The target is a bacterial transcriptional activator domain.

Target sequence: MYVKTMMRVSCYLYTKKRYDEMMLMNYQAVLFKSFNEGLHYYYMKGLVATRNYREALKYYDELNDIFLSELGTGLSKRFKQLYDIIIADHAKEESKDMETIMRELSSHDQQNQGFFCSYEIFKYFYELLLKMSIRNEQNYYLIMLQFSDGTLDYEKIGLDFDRVKRLVGSCLRSNDLFTRTSETQPLLLVDCQTEENAHLIIQRISNKFYSV

Starting binder sequence: MRRRRKRATLTDDTDDGTVTITVIVEVIEDPGGRLLSIVIIISPPPSSDDEARRQARLFFAAFERFDALLAEVL

Predicted starting complex, target first:
């Protein structure tokens, strides 16, 4: 009963491209109905539709392990087909990001904005920066932001990542990094010395976000 | 514009010592939208390459469990 209703609502939200609402609803349902493949499938479709490939891959691996250990069976063929699509799209996006980062590194010193890179490249840079900090005892601040247009205003705000990238990038310095984990969720690595400096950056971003 | 801010401190005990994770969650609300920010600070700075790798893995593990971490601070 509850599961069938959730799947019907998921189909509606998917066709209306309200992916964040669909994902939130299905995530809550998944916590309570952990062995229903249909709910998991729509949640994973939401992750793909919002280009959250890292989370989709992790989700599939964890779910497949649970299904094998608890039910003795792997996930269905349509799940595996979706996984294969994610792998292909993720690999393509990583290659594109590497080309972009190579070009941007060549010209970055002339730009007065933060450096955008893929999430996988961002993780590598963070580890490298931590290794460099051994000698200078420097703390790095990681800031995750989530922009939302859902629950307070049903008019679409029209957020696309190009707008988010420009907004966030302009508030960061040339030695600051950022990436995305979804269309509306940037992840920032800032070279600031105090918690108060991190809050000033967030305030600057907030001011630009609300000034339109 | 409304602002709500909360701070929490988490510790992770390992063979190499105790690492402190400070999480500051802020919600900024306006009729036109909502901005959620999460600031994560891992201290102390690493003393070795192995510790740096561990701290990086610790952050991304904590970040990837965003919902659980959010529930602990909000």
């Amino acid at each position: 009963m509850y599961v069938k209703t959730m799947m019907r609502v998921s189909c509606y939200l998917y066709t209306k491209k309200r992916y964040d609402e669909m994902m939130l609803m299905n995530y809550q349902a998944v916590l309570f109905k952990s062995f229903n493949e249909g709910l998991h499938y729509y949640y994973m479709k939401g992750l793909v539709a919002t280009r959250n490939y890292r989370e989709a891959l992790k989700y599939y691996d964890e779910l497949n392990d649970i299904f094998l250990s608890e039910l003795g069976t792997g996930l269905s063929k349509r799940f595996k087909q979706l996984y294969d699509i994610i792998i292909a799209d993720h690999a393509k996006e990583e290659s594109k990001d590497m080309e972009t980062i190579m070009r941007e590194l060549s010209s970055h010193d002339q730009q007065n904005q933060g450096f955008f890179c893929s999430y996988e490249i961002f993780k590598y840079f963070y580890e490298l920066l931590l290794k460099m900090s051994i000698r200078n005892e420097q703390n790095y601040y990681l800031i995750m932001l989530q922009f939302s247009d859902g629950t307070l205003d049903y008019e679409k705000i029209g957020l696309d990542f190009d707008r988010v990238k420009r907004l966030v990038g302009s508030c960061l310095r040339s030695n600051d990094l950022f990436t995305r984990t979804s269309e509306t969720q940037p992840l920032l690595l800032v070279d600031c010395q105090t918690e108060e400096n991190a809050h000033l950056i967030i305030q600057r971003i907030s001011n630009k976000f609300y000034s339109v | 514009m409304r602002r709500r801010r909360k701070r929490a401190t988490l510790t992770d005990d390992t063979d190499d010592g105790t690492v402190t994770i400070t999480v500051i969650v802020e919600v900024i609300e306006d009729p036109g939208g909502r901005l959620l920010s999460i600031v994560i600070i891992i201290s102390p700075p690493p003393s070795s390459d192995d510790e740096a790798r561990r701290q990086a893995r610790l952050f991304f593990a904590a970040f990837e469990r965003f919902d659980a971490l959010l529930a602990e601070v909000l």

Every structure described here, like every gain, loss or neutral result, is computed rather than measured.

Round 1 makes the swap Leu35→Pro in the binder's third strand, where leucine rests against target Leu145, Phe147 and Ser206 and its backbone hydrogen-bonds to Tyr210. The result is a predicted gain, and this variant becomes the reference, the design that later swaps build on and are compared with. Proline touches target Ser148, while binder Leu36 takes over the contact with target Leu145 and binder Arg34 meets target Phe209 and Tyr210. Nearby backbone hydrogen bonds are lost, suggesting that the strand slips into a new alignment that suits the target better.

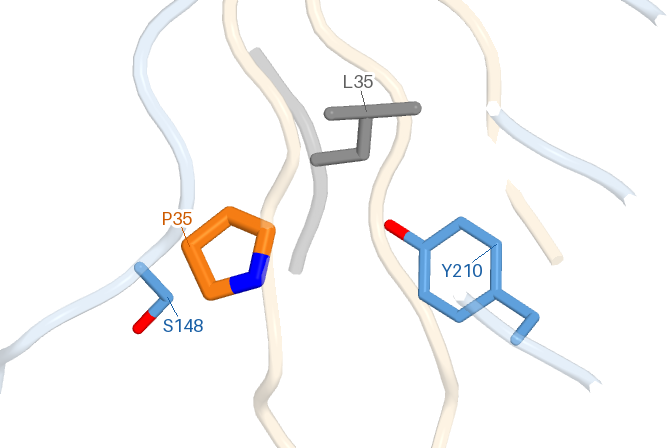
Leu35→Pro near target Ser148 and Tyr210, with the old binder laid onto the new pose, the old side chain gray, the new one orange and target residues blue. Throughout, dashed lines are the polar contacts of just the one model drawn; the text counts only contacts that most of the models share.

Round 2 tries Phe63→Val in the binder's first helix, where the ring contacts target Met144 and Thr181. The prediction is essentially unchanged, so the reference stands. Valine keeps target Met144 and reaches Leu187, so a smaller hydrophobic group seems sufficient.

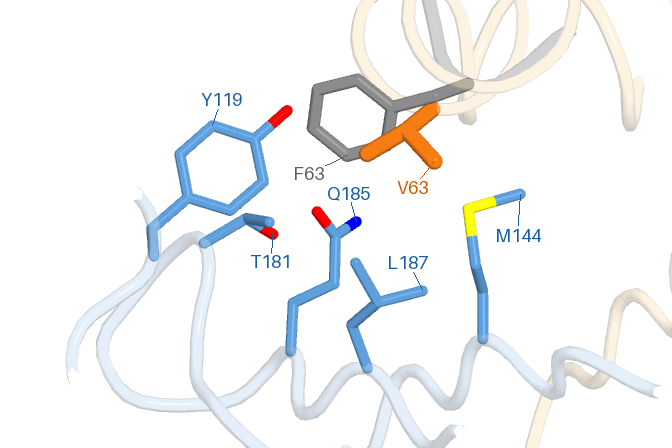
Phe63→Val among target Tyr119, Met144, Thr181, Gln185 and Leu187.

In round 3, Asp49→Gln replaces a first-helix residue lying against target Lys131. The effect is predicted to be neutral, and aspartate stays. Glutamine touches target Ile134 instead, which suggests that a negative charge beside the lysine is dispensable.

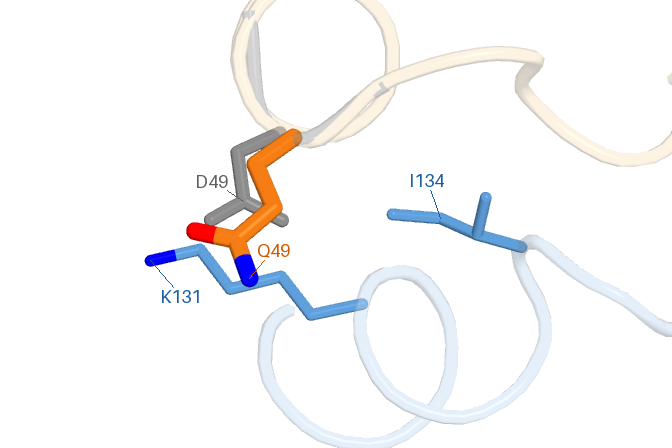
Asp49→Gln with target Lys131 and Ile134, the old binder overlaid on the new pose.

Round 4 returns to the third strand with Pro35→Arg, replacing the proline that touches target Ser148. A large predicted loss follows, and proline is kept. The binder can no longer be placed reliably, so there are no new contacts to interpret. Perhaps a long, charged side chain unsettles a segment that accommodates nonpolar proline or leucine.

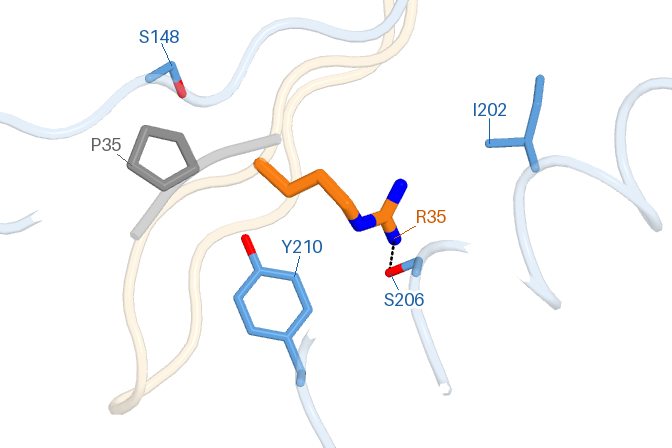
Pro35→Arg with target Ser148, Ile202, Ser206 and Tyr210.

Round 5 tests Phe63→Met, again at the binder ring beside target Met144 and Thr181. It comes out about level with the reference and is not carried forward. Like valine, methionine contacts target Met144 and Leu187, so this patch appears to accept hydrophobic side chains of quite different shapes.

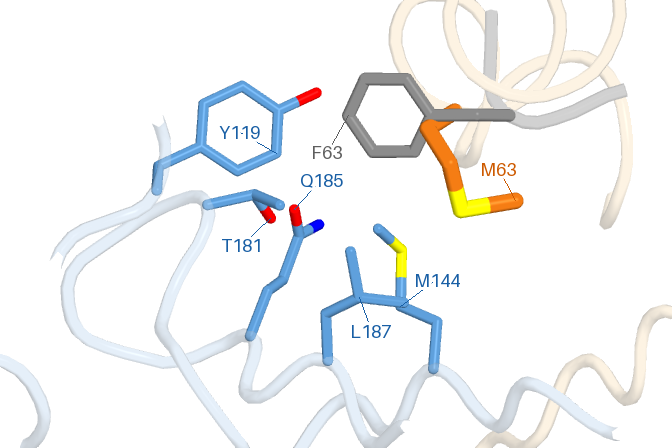
Phe63→Met among target Tyr119, Met144, Thr181, Gln185 and Leu187.

Round 6 makes the swap Ile41→Gly in the third strand, at a residue whose backbone hydrogen-bonds to that of target Leu142. The predicted loss is large, and isoleucine remains. No dependable model of the complex emerges. Side chains that branch close to the backbone favor an extended strand, so flexible glycine may undermine the pairing even though it has the same hydrogen-bonding groups.

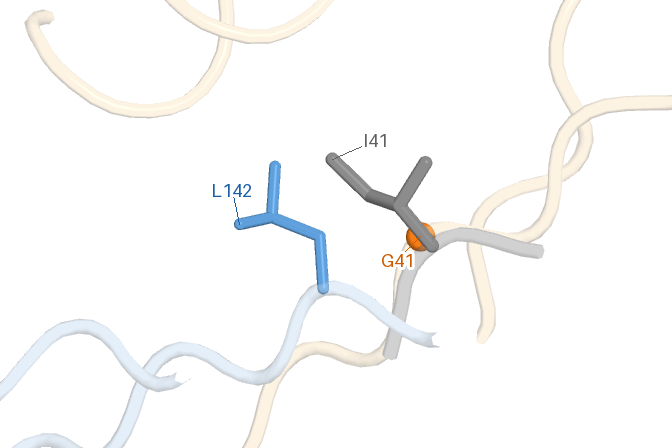
Ile41→Gly beside target Leu142.

Round 7 moves to the binder's second helix with Phe66→Leu, where the ring lies against target Met144 and Gln146. This brings a predicted loss, so the reference keeps phenylalanine. Leucine holds on to target Met144 but no longer reaches Gln146. Contacts also shift along the binder's third strand, but a plausible explanation is that the broad ring covers this surface better.

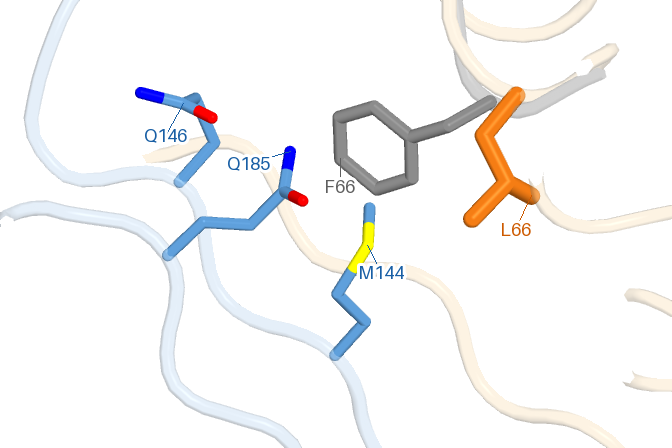
Phe66→Leu near target Met144, Gln146 and Gln185.

In round 8, Ile42→Pro alters a third-strand residue that touches target Asn139, Tyr141 and Glu195. The swap yields a predicted gain and joins Pro35 in the reference. Proline retains only target Tyr141, but elsewhere binder Glu26 gains a hydrogen bond to target His199 and binder Gln55 meets target Leu130. Its ring restricts the backbone, which may help seat the surrounding structure.

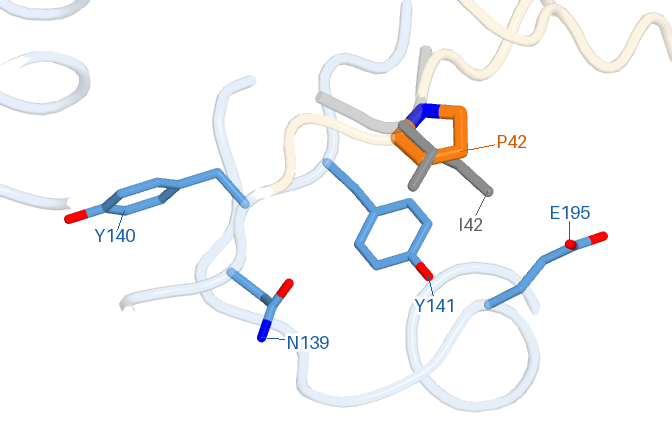
Ile42→Pro with target Asn139, Tyr140, Tyr141 and Glu195.

Round 9 tries Val39→Leu, where the third strand pairs with the backbone of target Met144. Neither gain nor loss is predicted, and valine stays. Leucine preserves the pairing and adds packing against that methionine. Elsewhere, binder Arg5 forms a salt bridge with target Glu195, while binder Glu26 comes close to that same negative charge, so the changes may offset one another.

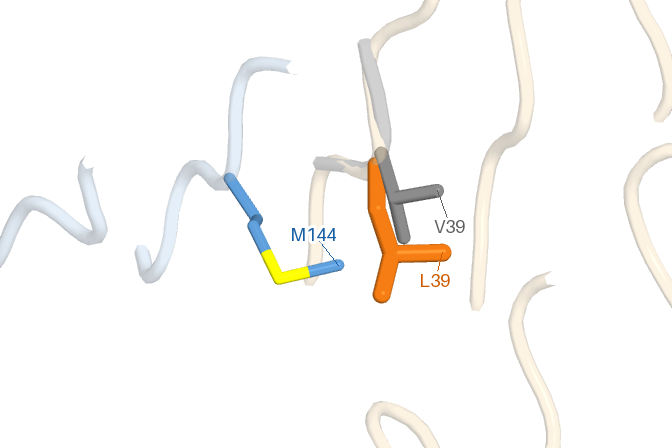
Val39→Leu beside target Met144.

Round 10 makes the swap Phe59→Ala in the first helix, where the ring sits against target Tyr126 and Leu142. The outcome is a predicted gain, and Ala59 enters the reference alongside both prolines. Alanine only grazes target Leu142, while binder Arg53 picks up a contact with target Glu127. The bulky ring may have crowded the interface, keeping the helix from settling comfortably.

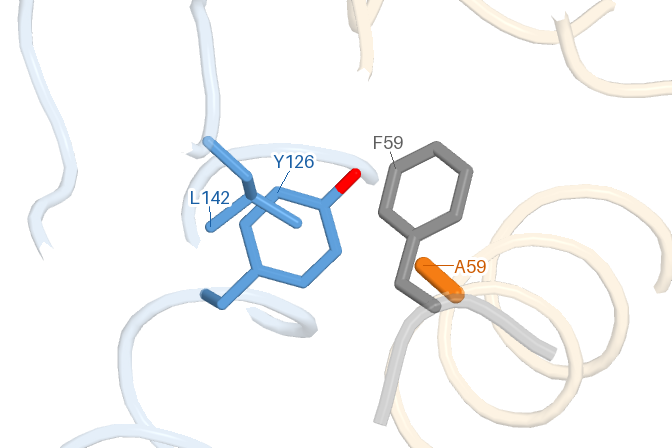
Phe59→Ala near target Tyr126 and Leu142.

Round 11 tests Ile41→Val at the strand residue paired with target Leu142. The prediction holds steady, leaving the reference as it is. Valine makes the same backbone hydrogen bond and shares isoleucine's branching. Set beside the glycine result, this suggests that the position matters mainly for maintaining strand shape.

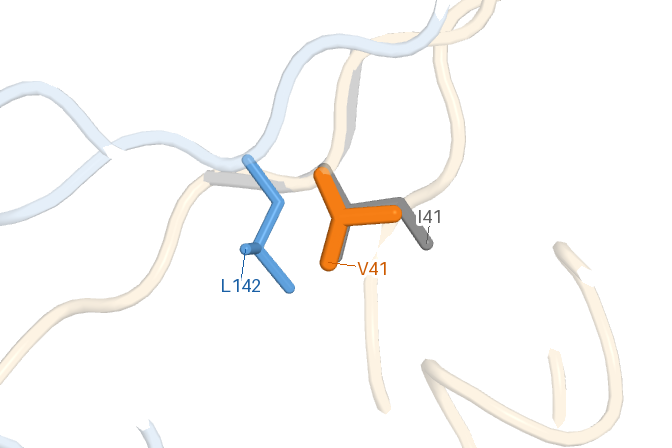
Ile41→Val beside target Leu142.

In round 12, Phe60→Tyr adds a hydroxyl to a first-helix ring nestled among target Tyr119, Phe122, Lys123, Tyr126 and Leu187. The predicted effect is neutral, and phenylalanine is retained. Tyrosine keeps target Lys123 and Tyr126 and hydrogen-bonds to Glu127, but gives up the other contacts. The new polar interaction may roughly compensate for the lost packing.

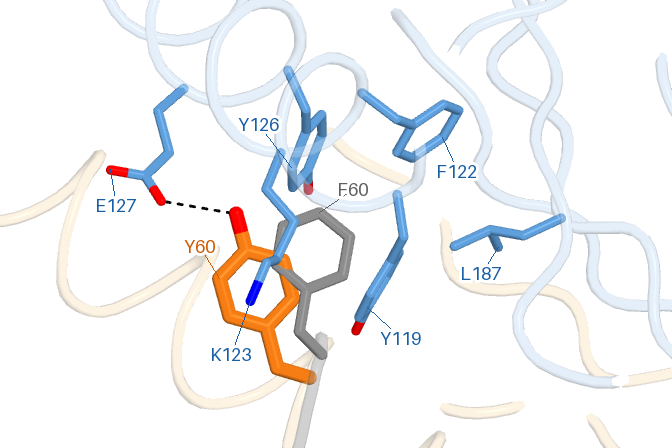
Phe60→Tyr among target Tyr119, Phe122, Lys123, Tyr126, Glu127 and Leu187.

Round 13 tries Ala59→Ser at the helix position that just brushes target Leu142. No real change is predicted, so alanine stays. Serine makes only glancing contact with target Tyr126 and Leu142, consistent with small size mattering more here than polarity.

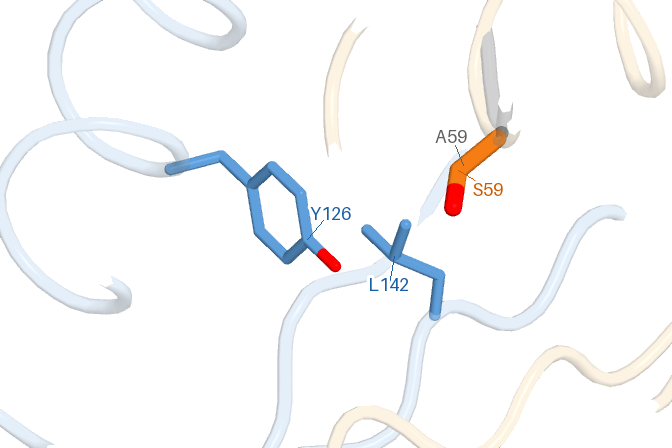
Ala59→Ser near target Tyr126 and Leu142.

Round 14 makes the swap Ser43→Val in the third strand. Serine hydrogen-bonds to target Tyr126, touches it and Tyr140, and pairs with the backbone of Tyr140. The variant is predicted to be on a par with the reference, which keeps serine. Valine preserves the backbone pairing and trades the hydrogen bond to target Tyr126 for added contact with Leu130 and Leu142, apparently an even exchange.

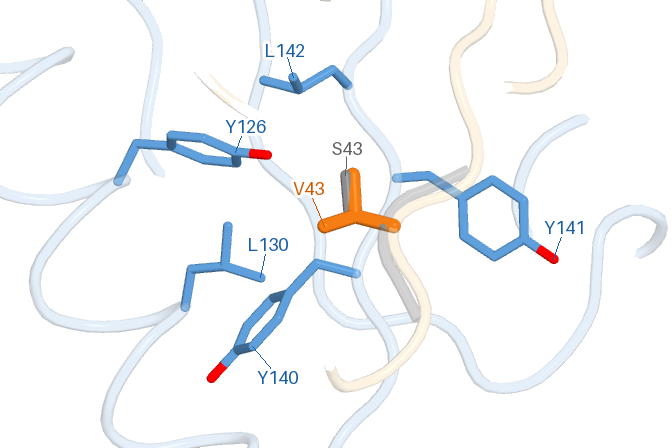
Ser43→Val with target Tyr126, Leu130, Tyr140, Tyr141 and Leu142.

Round 15 tests Ser43→Leu, replacing the same serine that bonds to target Tyr126 and Tyr140. A predicted loss results, and the swap is set aside. Leucine touches target Tyr126, Tyr140 and Leu142 and keeps the backbone pairing, but lacks the hydrogen bond to Tyr126. Valine also lacks that bond without penalty, so leucine's larger size or weaker preference for strands is a likelier cause.

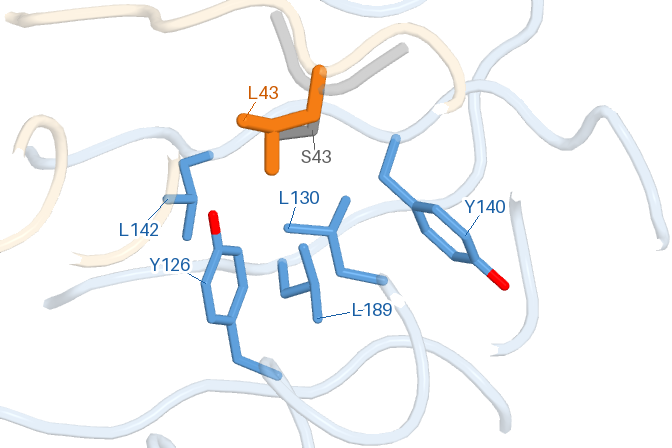
Ser43→Leu with target Tyr126, Leu130, Tyr140, Leu142 and Leu189.

The best design overall combines Leu35→Pro, Ile42→Pro and Phe59→Ala. It shows a large predicted gain over the start, and its interface is modelled with confidence.

Final binder sequence: MRRRRKRATLTDDTDDGTVTITVIVEVIEDPGGRPLSIVIIPSPPPSSDDEARRQARLAFAAFERFDALLAEVL

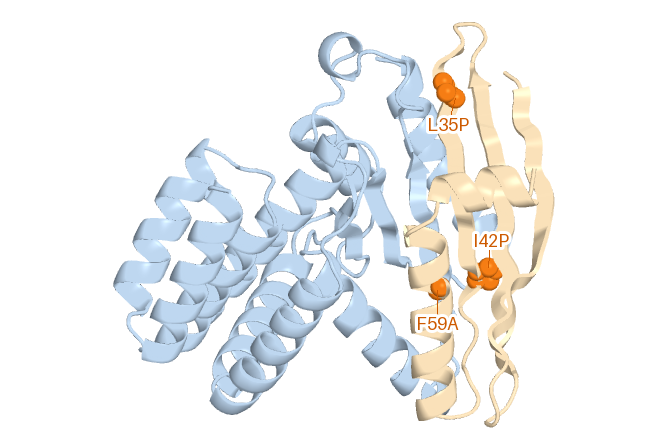
The whole final complex, with the target pale blue, the binder pale orange and the side chains that differ from the start as orange spheres.

Against this target, the predictions favor a binder that pairs a strand with the target's own and lays helices alongside. Binder Ser37, Val39, Ile41 and Ser43 make backbone hydrogen bonds to target Gln146, Met144, Leu142 and Tyr140, respectively, while binder Leu36, Ile38 and Ile40 supply hydrophobic packing. Proline is favored toward either end of this stretch, at binder positions 35 and 42, where the pairing does not need the backbone amide hydrogen that proline lacks. Position 41 suits isoleucine or valine, 39 valine or leucine, and 43 serine or valine.

On the binder's helices, the predictions support an aromatic ring at position 60 against target Lys123 and Tyr126, and a hydrophobic residue at 63 and phenylalanine at 66, both against target Met144. Binder position 59 does best with something small, such as alanine or serine. The binder choices they disfavor are arginine at 35, glycine at 41, leucine at 43 or 66, and a bulky ring at 59.